# Design review: a minibinder for a Salinisphaera nucleotidyltransferase family protein

The target is a nucleotidyltransferase family protein from Salinisphaera.

Target sequence: MNAADDITALAATVSQALAAAGIEAVLSGGAAVQIYSDAAYVSKDLDFVTAAGHRELRSVLATLGFKPGRSRRLFESADSAYLVEFPAWPLAVGDELVRSWACLRTQYGDLQILTPTQSVKDRLAAFYHWKDRQALLQAVCITRQQDNVDLAEIERWSKAEQSATGFETFKKHLEQ

Starting binder sequence: MLSEKEKRELFKNMKEFAKNFEEEDNEEYLRKIDVIKELAGKGDWEKAEREFLRLVQKPRYGR

This is the structural model for those sequences.
């Protein structure tokens, strides 16, 4: 089992447990990058964006052997290398709400996750607004690995984010 | 321009987001949310939405 299979298995397990409890949650951030880059980049955190409160999350995560860490939105297990974190709702990329996402059917079950295009935007937002150049390289990697990334939509969104120059930098890296 | 439905959605999302910090006594985030609500109250809805979405994402990108 490789790193991509390990994180995908846990992410699908958590996503299904949350869904069974009626909790809407969307995998974002570095874990989505790991999945879409086939583990070219790795993360120690699963970030599920949700509106659910601590009590509901604690109840579900306990059934999976996870307990609260140092914050009410962070869960950990002695049996897992991964932390499970719950950033607060709403789900957004830069200045735009994300109103729909993907359901990825994995060999370990269904996983609610950003689309590849949304994951690229998420990484570019970190580059544009927080100067995270590693995120730029992750966005490039996803775009090369996935055949369904919508570059026209990313350009439209980048201009709306007042980041046309950042988008040109992204394109230059794609051409390398 | 935000529609009346979108304005109600923004307030709902701000209320739910604030709950995450009330129990933790995080006065900085609660103060920032209050400033954003004041912008909306003055009719500056587009700026209020932008500031709110940036605030929501700050913990995820502040590494």
């Amino acid at each position: 089992m490789n790193a991509a299979d390990d994180i995908t298995a846990l992410a699908a397990t958590v996503s299904q447990a949350l869904a069974a409890a009626g909790i809407e949650a969307v995998l974002s951030g570095g874990a989505a990058v790991q999945i879409y880059s086939d583990a070219a980049y790795v993360s120690k955190d699963l970030d599920f964006v949700t509106a659910a409160g601590h009590r509901e999350l604690r109840s579900v995560l306990a059934t999976l052997g996870f307990k609260p860490g140092r914050s009410r939105r962070l869960f950990e297990s002695a049996d897992s290398a991964y932390l499970v974190e719950f950033p607060a709702w709403p789900l957004a990329v830069g200045d735009e709400l994300v109103r729909s996402w993907a359901c990825l059917r994995t060999q370990y079950g269904d996983l609610q996750i950003l689309t590849p295009t949304q994951s690229v935007k998420d990484r570019l937002a970190a580059f544009y607004h927080w100067k995270d150049r590693q995120a730029l390289l992750q966005a490039v990697c996803i775009t090369r690995q996935q055949d369904n990334v919508d570059l026209a939509e990313i350009e439209r969104w980048s201009k709306a984010e007042q980041s046309a120059t950042g988008f040109e930098t992204f394109k230059k890296h794609l051409e390398q | 321009m935000l529609s009346e439905k979108e304005k109600r959605e923004l307030f709902k999302n701000m209320k739910e987001f604030a709950k995450n910090f009330e129990e933790e006594d995080n006065e900085e985030y609660l103060r920032k949310i209050d400033v954003i609500k004041e912008l909306a109250g003055k009719g500056d809805w587009e700026k209020a939405e932008r500031e709110f979405l940036r605030l929501v994402q700050k913990p995820r990108y502040g590494r």

All structures and binding outcomes here are computed predictions, not lab measurements.

## Helix 3 and the binder's tail

Together, N20Q, E24R, Q57N and R60I make predicted binding weaker. In the starting binder, Q57 lies against target A92, V93, G94 and W130 and hydrogen-bonds to the G94 backbone, while R60 rests on target P87. Binder N20 and E24 only graze the target. The shorter asparagine may not reach G94, but the variant cannot be placed reliably and no swap can be singled out. The starting binder remains the parent sequence.

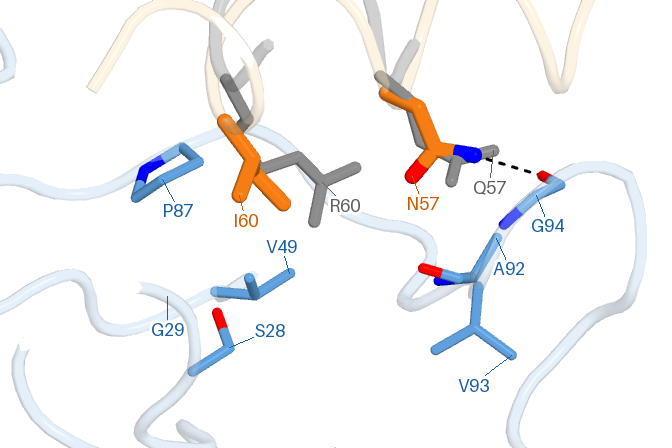
Q57N and R60I near target P87, A92, V93 and G94, with old side chains gray, new ones orange and target residues blue. Dashes in these pictures mark polar contacts in a single prediction; the description keeps to bonds found in a majority of the models.

My read on N20L, Y61E and R63I is a large loss in predicted affinity. Binder Y61 hydrogen-bonds to target D122 and sits against A126 and W130, while binder R63 forms salt bridges with target D45, D47 and E85. The variant has no dependable pose, but losing a ring and a positive charge while adding an acid plausibly suits this acidic region poorly. The swaps are dropped.

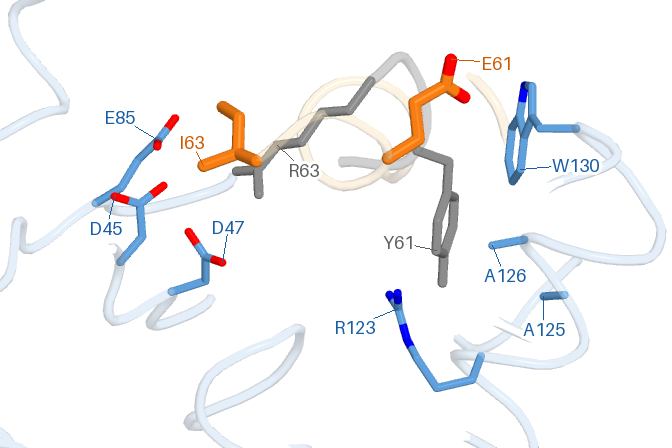
Y61E and R63I with target D45, D47, E85, A126 and W130.

When you put R60N into the binder, predicted affinity rises. The arginine rests on target P87, whereas the asparagine has no lasting target contact, so no new interaction explains the gain. A long, charged side chain may simply be awkward here. R60N joins the parent sequence.

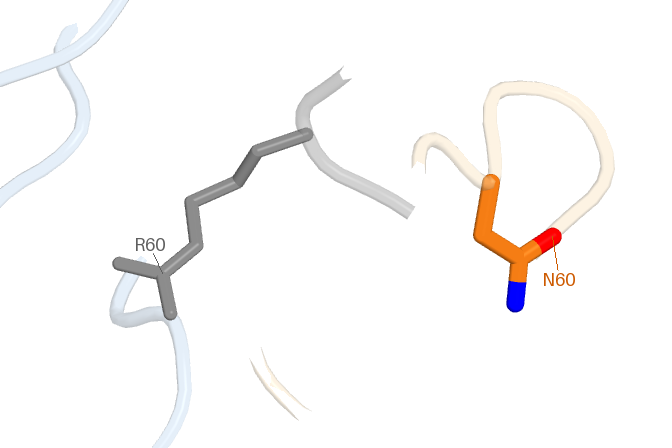
R60N, with the old binder laid onto the new pose and no target residue close enough to draw.

In the computational screen, K19M is predicted to weaken binding. Binder K19 only brushes target R72, and the methionine finds no steady partner. Elsewhere, binder N13 gains a contact with target W89. These changes do not account for the loss, and the lysine stays.

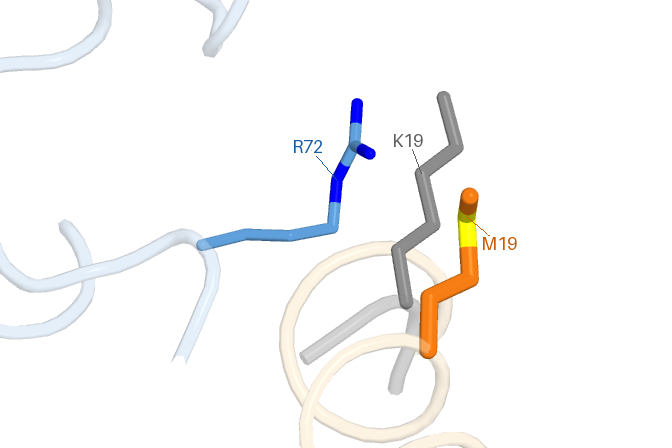
K19M beside target R72.

Computed against the parent sequence, F52L, P59Y and Y61R come out positive for binding, and the pose shifts. Binder position 59 moves from target W130 to A88. R61 takes up W130, where Y61 had no steady contact in the parent sequence, and L52 gives up the phenylalanine's faint contact with target W89 and P90.

Binder E9 gains a salt bridge to target R99, binder N13 a hydrogen bond to W89, and binder L53 a contact with E96. In exchange, L53 leaves target P90, and binder R54 leaves H129 and W130. Arginine suits a tryptophan face, and removing proline may steady the helix, but the credit cannot be divided. All three swaps carry forward.

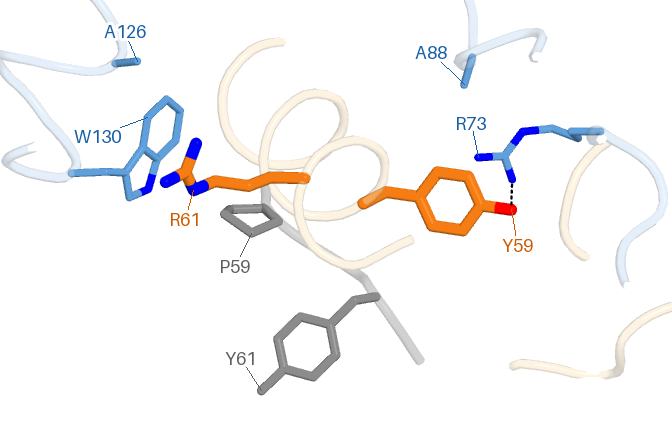
Y61R and P59Y with target R73, A88, A126 and W130, the old binder laid onto the new pose.

## Helix 1 along target A51, A88 and W89

E16V improves predicted affinity for the target. The glutamate scarcely reaches target A51, while the valine nestles against both A51 and W89. A methyl group and an indole ring offer a largely nonpolar surface, which likely favors a compact hydrocarbon over a charge. V16 enters the parent sequence.

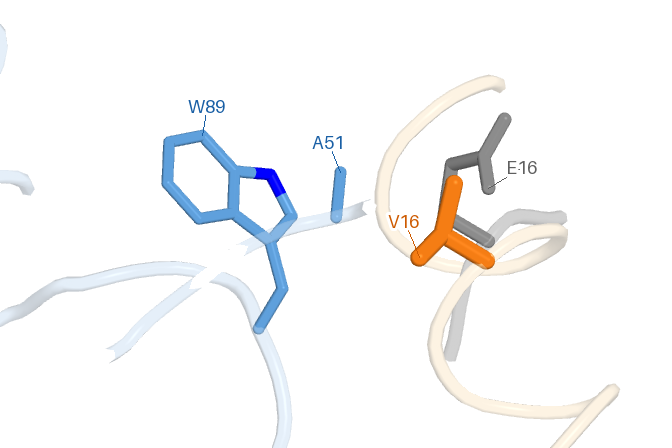
E16V with target A51 and W89.

F17L makes predicted binding no different. Leucine covers target A88 as phenylalanine does, suggesting that this contact needs no aromatic ring. Nearby, binder E23 trades its salt bridge with target R72 for backbone-mediated hydrogen bonds to H54 and R72, and binder N13 settles against W89. Binder E6 loses target R99, and binder R50 loses D95. The parent sequence keeps F17.

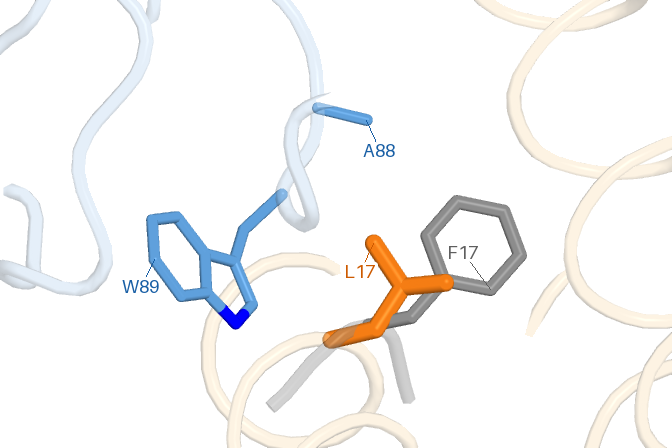
F17L with target A88 and W89.

For E6Q, V16I, N20S and R63M, I read the prediction as no real difference in affinity. Binder Q6 gives up a salt bridge to target R99, I16 keeps the valine's contacts with A51 and W89, and S20 remains marginal. In the parent sequence, binder R63 now sits near the like-charged target R73; methionine instead lies against E85 and P87. Binder Y59 loses its contact with target R73. Gains and losses may cancel, and none of these swaps is kept.

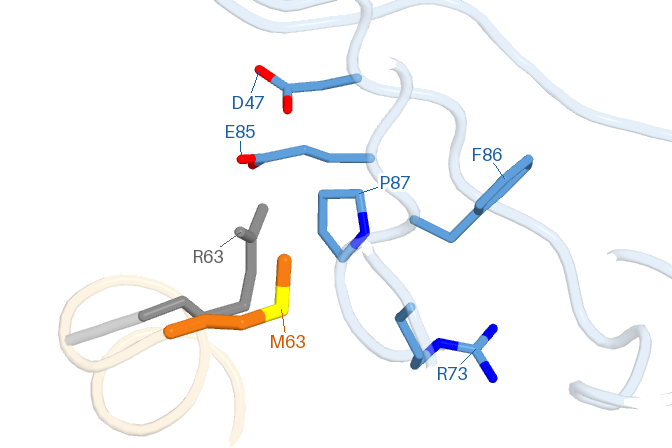
R63M among target D47, R73, E85, F86 and P87.

## Around the target's P87 to R99 loop

With K47E, E49F, R50L and Q57H in the binder, predicted affinity falls sharply. In the parent sequence, Q57 hydrogen-bonds to the target G94 backbone and R50 leans on target D95, while K47 and E49 contribute little direct contact. Removing two positive charges and adding an acid could be costly beside target D95 and E96. With no trustworthy pose that remains a guess, and the variant is set aside.

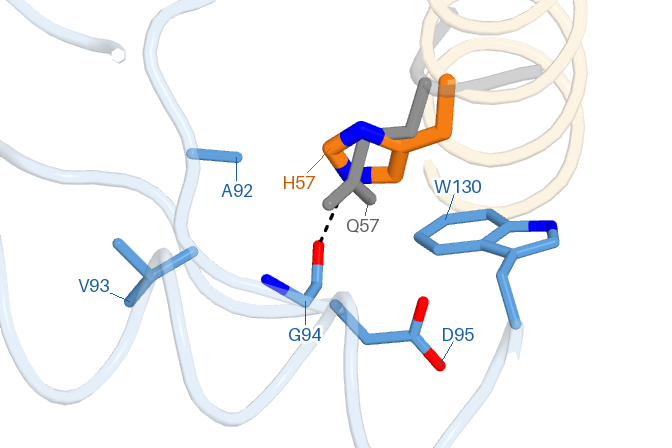
Q57H with target A92, V93, G94, D95 and W130.

The screen predicts much weaker binding for Y59I, N60W and R61L. In the parent sequence, Y59 hydrogen-bonds to target R73 and touches A88, and R61 lies on target W130. Binder N60 has by now settled against target P87 and A88, hydrogen-bonding to the A88 backbone. The variant makes this whole stretch hydrophobic and yields no reliable pose. Lost hydrogen bonds or a crowded tryptophan could be responsible. The parent sequence stands.

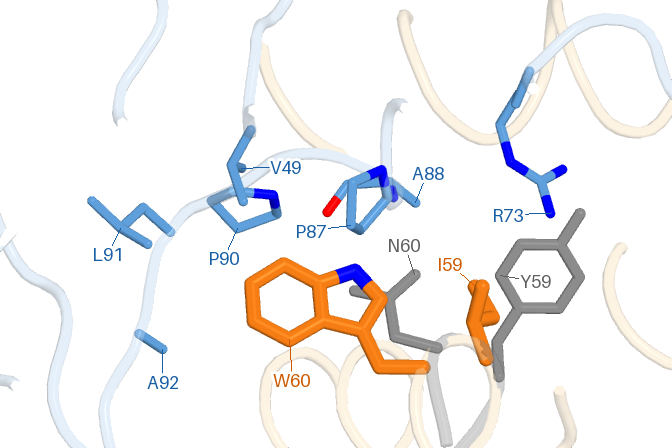
N60W and Y59I with target R73, P87, A88 and P90, the variant laid onto the earlier design's pose.

Compared with the parent sequence, E9M, V16L, E23Y and L53K compute as strongly negative for binding. The swaps remove the acids that pair binder E9 with target R99 and binder E23 with R72, and they enlarge the residue facing A51 and W89. They also put a charge where binder L53 fits against target A92, D95, E96 and L97. Any of these could matter, and no convincing complex emerges. None is carried forward.

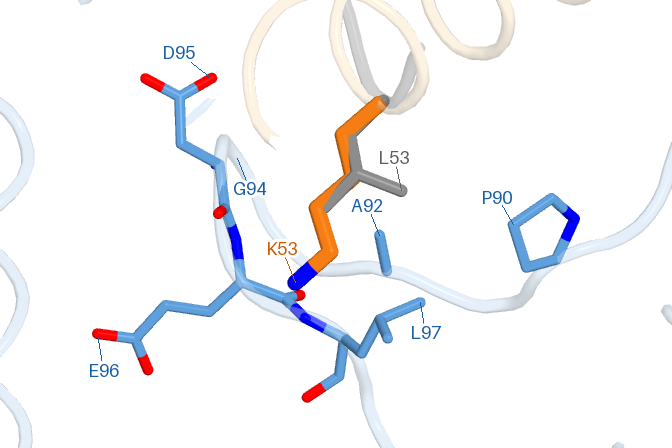
L53K with target A92, D95, E96 and L97, the variant laid onto the earlier design's pose.

N60R, the reversal of an earlier swap, greatly weakens predicted affinity. The asparagine's fit against target P87 and A88 gives way to a complex that cannot be modelled with confidence. Arginine is probably too long to reproduce that close approach to the A88 backbone. Both direct comparisons favor asparagine, which stays.

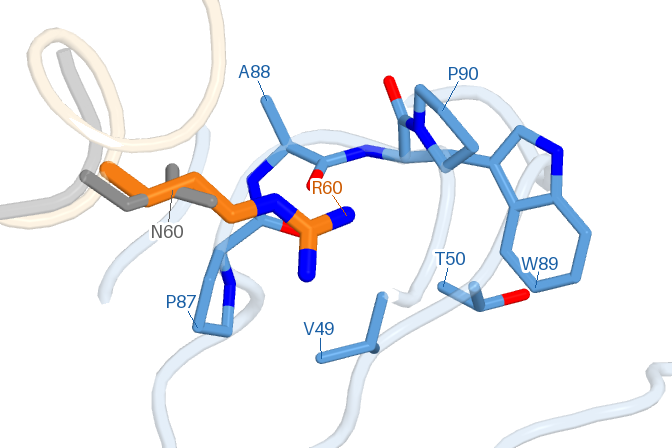
N60R with target P87, A88, W89 and P90, the variant laid onto the earlier design's pose.

N20Q leaves predicted binding about the same. Despite its extra methylene, glutamine only skims target R73 and A88, as asparagine does. Binder Q57 picks up a hydrogen bond to target D95 without evident benefit. The parent sequence keeps N20.

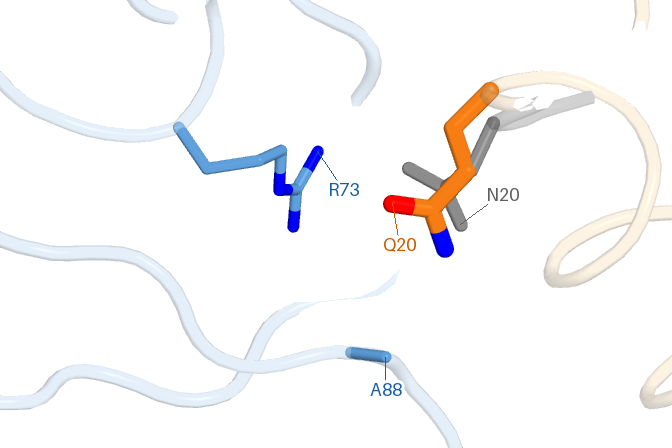
N20Q with target R73 and A88.

I read N60D as a large loss in predicted affinity. Aspartate is modelled with the same contacts to target P87 and A88, including the backbone hydrogen bond, and binder E49 even gains contact with L97 and a salt bridge to R99. The contacts therefore do not explain the result. Since the two side chains are similar in shape, the likely cost is a negative charge pressed against an uncharged stretch of loop. N60 is retained.

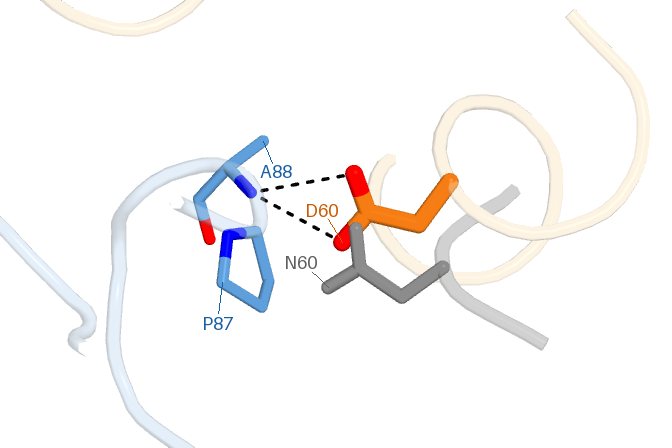
N60D with target P87 and A88.

Put N13S, L53K, R54W and R63E into the binder and predicted affinity drops steeply, with no credible pose. In the parent sequence, N13 hydrogen-bonds to target W89 and touches P90, L53 lies against the loop from A92 to L97, and R54 forms a salt bridge with target D95. R63E removes a like-charge pairing with target R73 but puts an acid near D47 and E85. Both variants containing L53K fare badly, which casts suspicion on it without isolating it. The swaps are discarded.

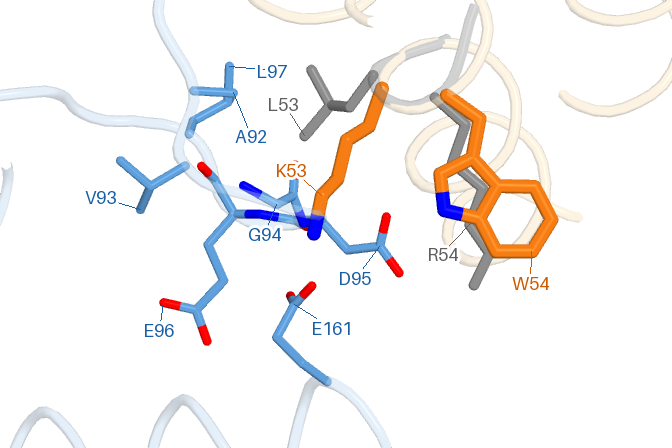
L53K and R54W with target A92, D95, E96 and L97, the variant laid onto the earlier design's pose.

## The flanks at target G53 and W130

In the screen, K19M, N20Q, F21M and G62N are predicted to strengthen binding. Binder position 19, previously free of the target, now rests on G53. Binder Q20 goes from a glancing contact to hydrogen bonds with the backbone of target T50 and W89, and it lies against R73. Binder E23 exchanges its R72 salt bridge for contact with target G53 and a hydrogen bond to the H54 backbone, while binder N13 closes on W89.

Neither position 21 nor 62 holds a steady target contact before or after. Alone, K19M was unfavorable and N20Q neutral, so the gain seems to depend on the combination or on indirect effects of the other two swaps. All four join the parent sequence.

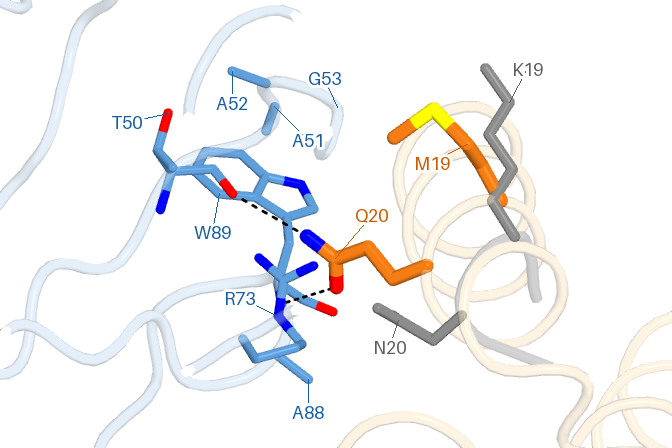
N20Q and K19M with target T50, G53, R73 and W89.

Computed against this parent sequence, G41A, E49L, Q57H and R61H are flat for binding. Binder H57 gives up the hydrogen bond to target G94 and lies against A125, H129 and W130 instead. H61 keeps the W130 contact, L49 barely reaches target L97, and A41 has no steady partner. Binder Q20 adds contacts with target A88 and W89, and binder E24 with R73, while binder E23 leaves G53.

The new ring contacts may offset the lost hydrogen bond. Q57H is evidently tolerable in this setting, so it need not have caused the earlier steep loss. The parent sequence is unchanged.

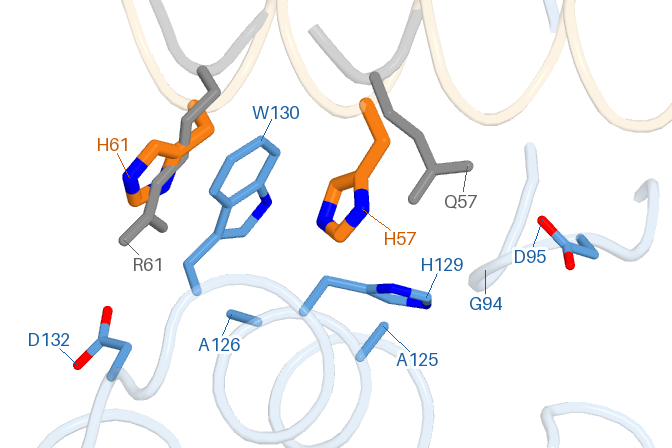
Q57H and R61H with target G94, A125, H129 and W130.

## The assembled interface

The best design carries E16V, K19M, N20Q, F21M, F52L, P59Y, R60N, Y61R and G62N. It is predicted to bind far better than the starting binder, and its interface is modelled with confidence.

Final binder sequence: MLSEKEKRELFKNMKVFAMQMEEEDNEEYLRKIDVIKELAGKGDWEKAERELLRLVQKYNRNR

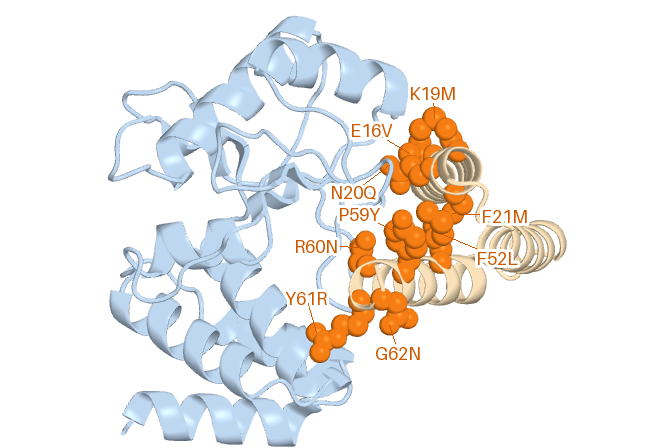
The whole final complex, with the target pale blue, the binder pale orange and side chains that differ from the start as orange spheres.

## What this target wants

The predictions favor a binder that holds the target's P87 to L97 loop with two helices. On helix 1, they favor a compact hydrophobic residue at 16 against target A51 and W89, and phenylalanine or leucine at 17 over A88. Binder N13 supplies a hydrogen bond to target W89. M19 and Q20 extend the interface toward target T50 and G53, but are favored only as part of their four-swap set.

On helix 3, the clearest preference is a small, neutral amide at 60 beside target P87 and A88. Binder L53 and V56 provide nonpolar contact along the loop, Y59 covers target A88, and Q57 bonds to the G94 backbone. Arginine at 61 lies on target W130. Histidines at 57 and 61 appear tolerated together.

Complementary charges ring this center: binder E9 with target R99, E23 with R73, R54 with D95, and R63 with D47 and E85. Some of these pairings shift between models, so they look less fixed than the loop contacts.

The predictions argue most directly against arginine or aspartate at binder position 60, and favor valine over glutamate at 16. On evidence from combined swaps only, they also discourage lysine at 53, an all-hydrophobic stretch from 59 to 61, and removing several peripheral charge pairs at once.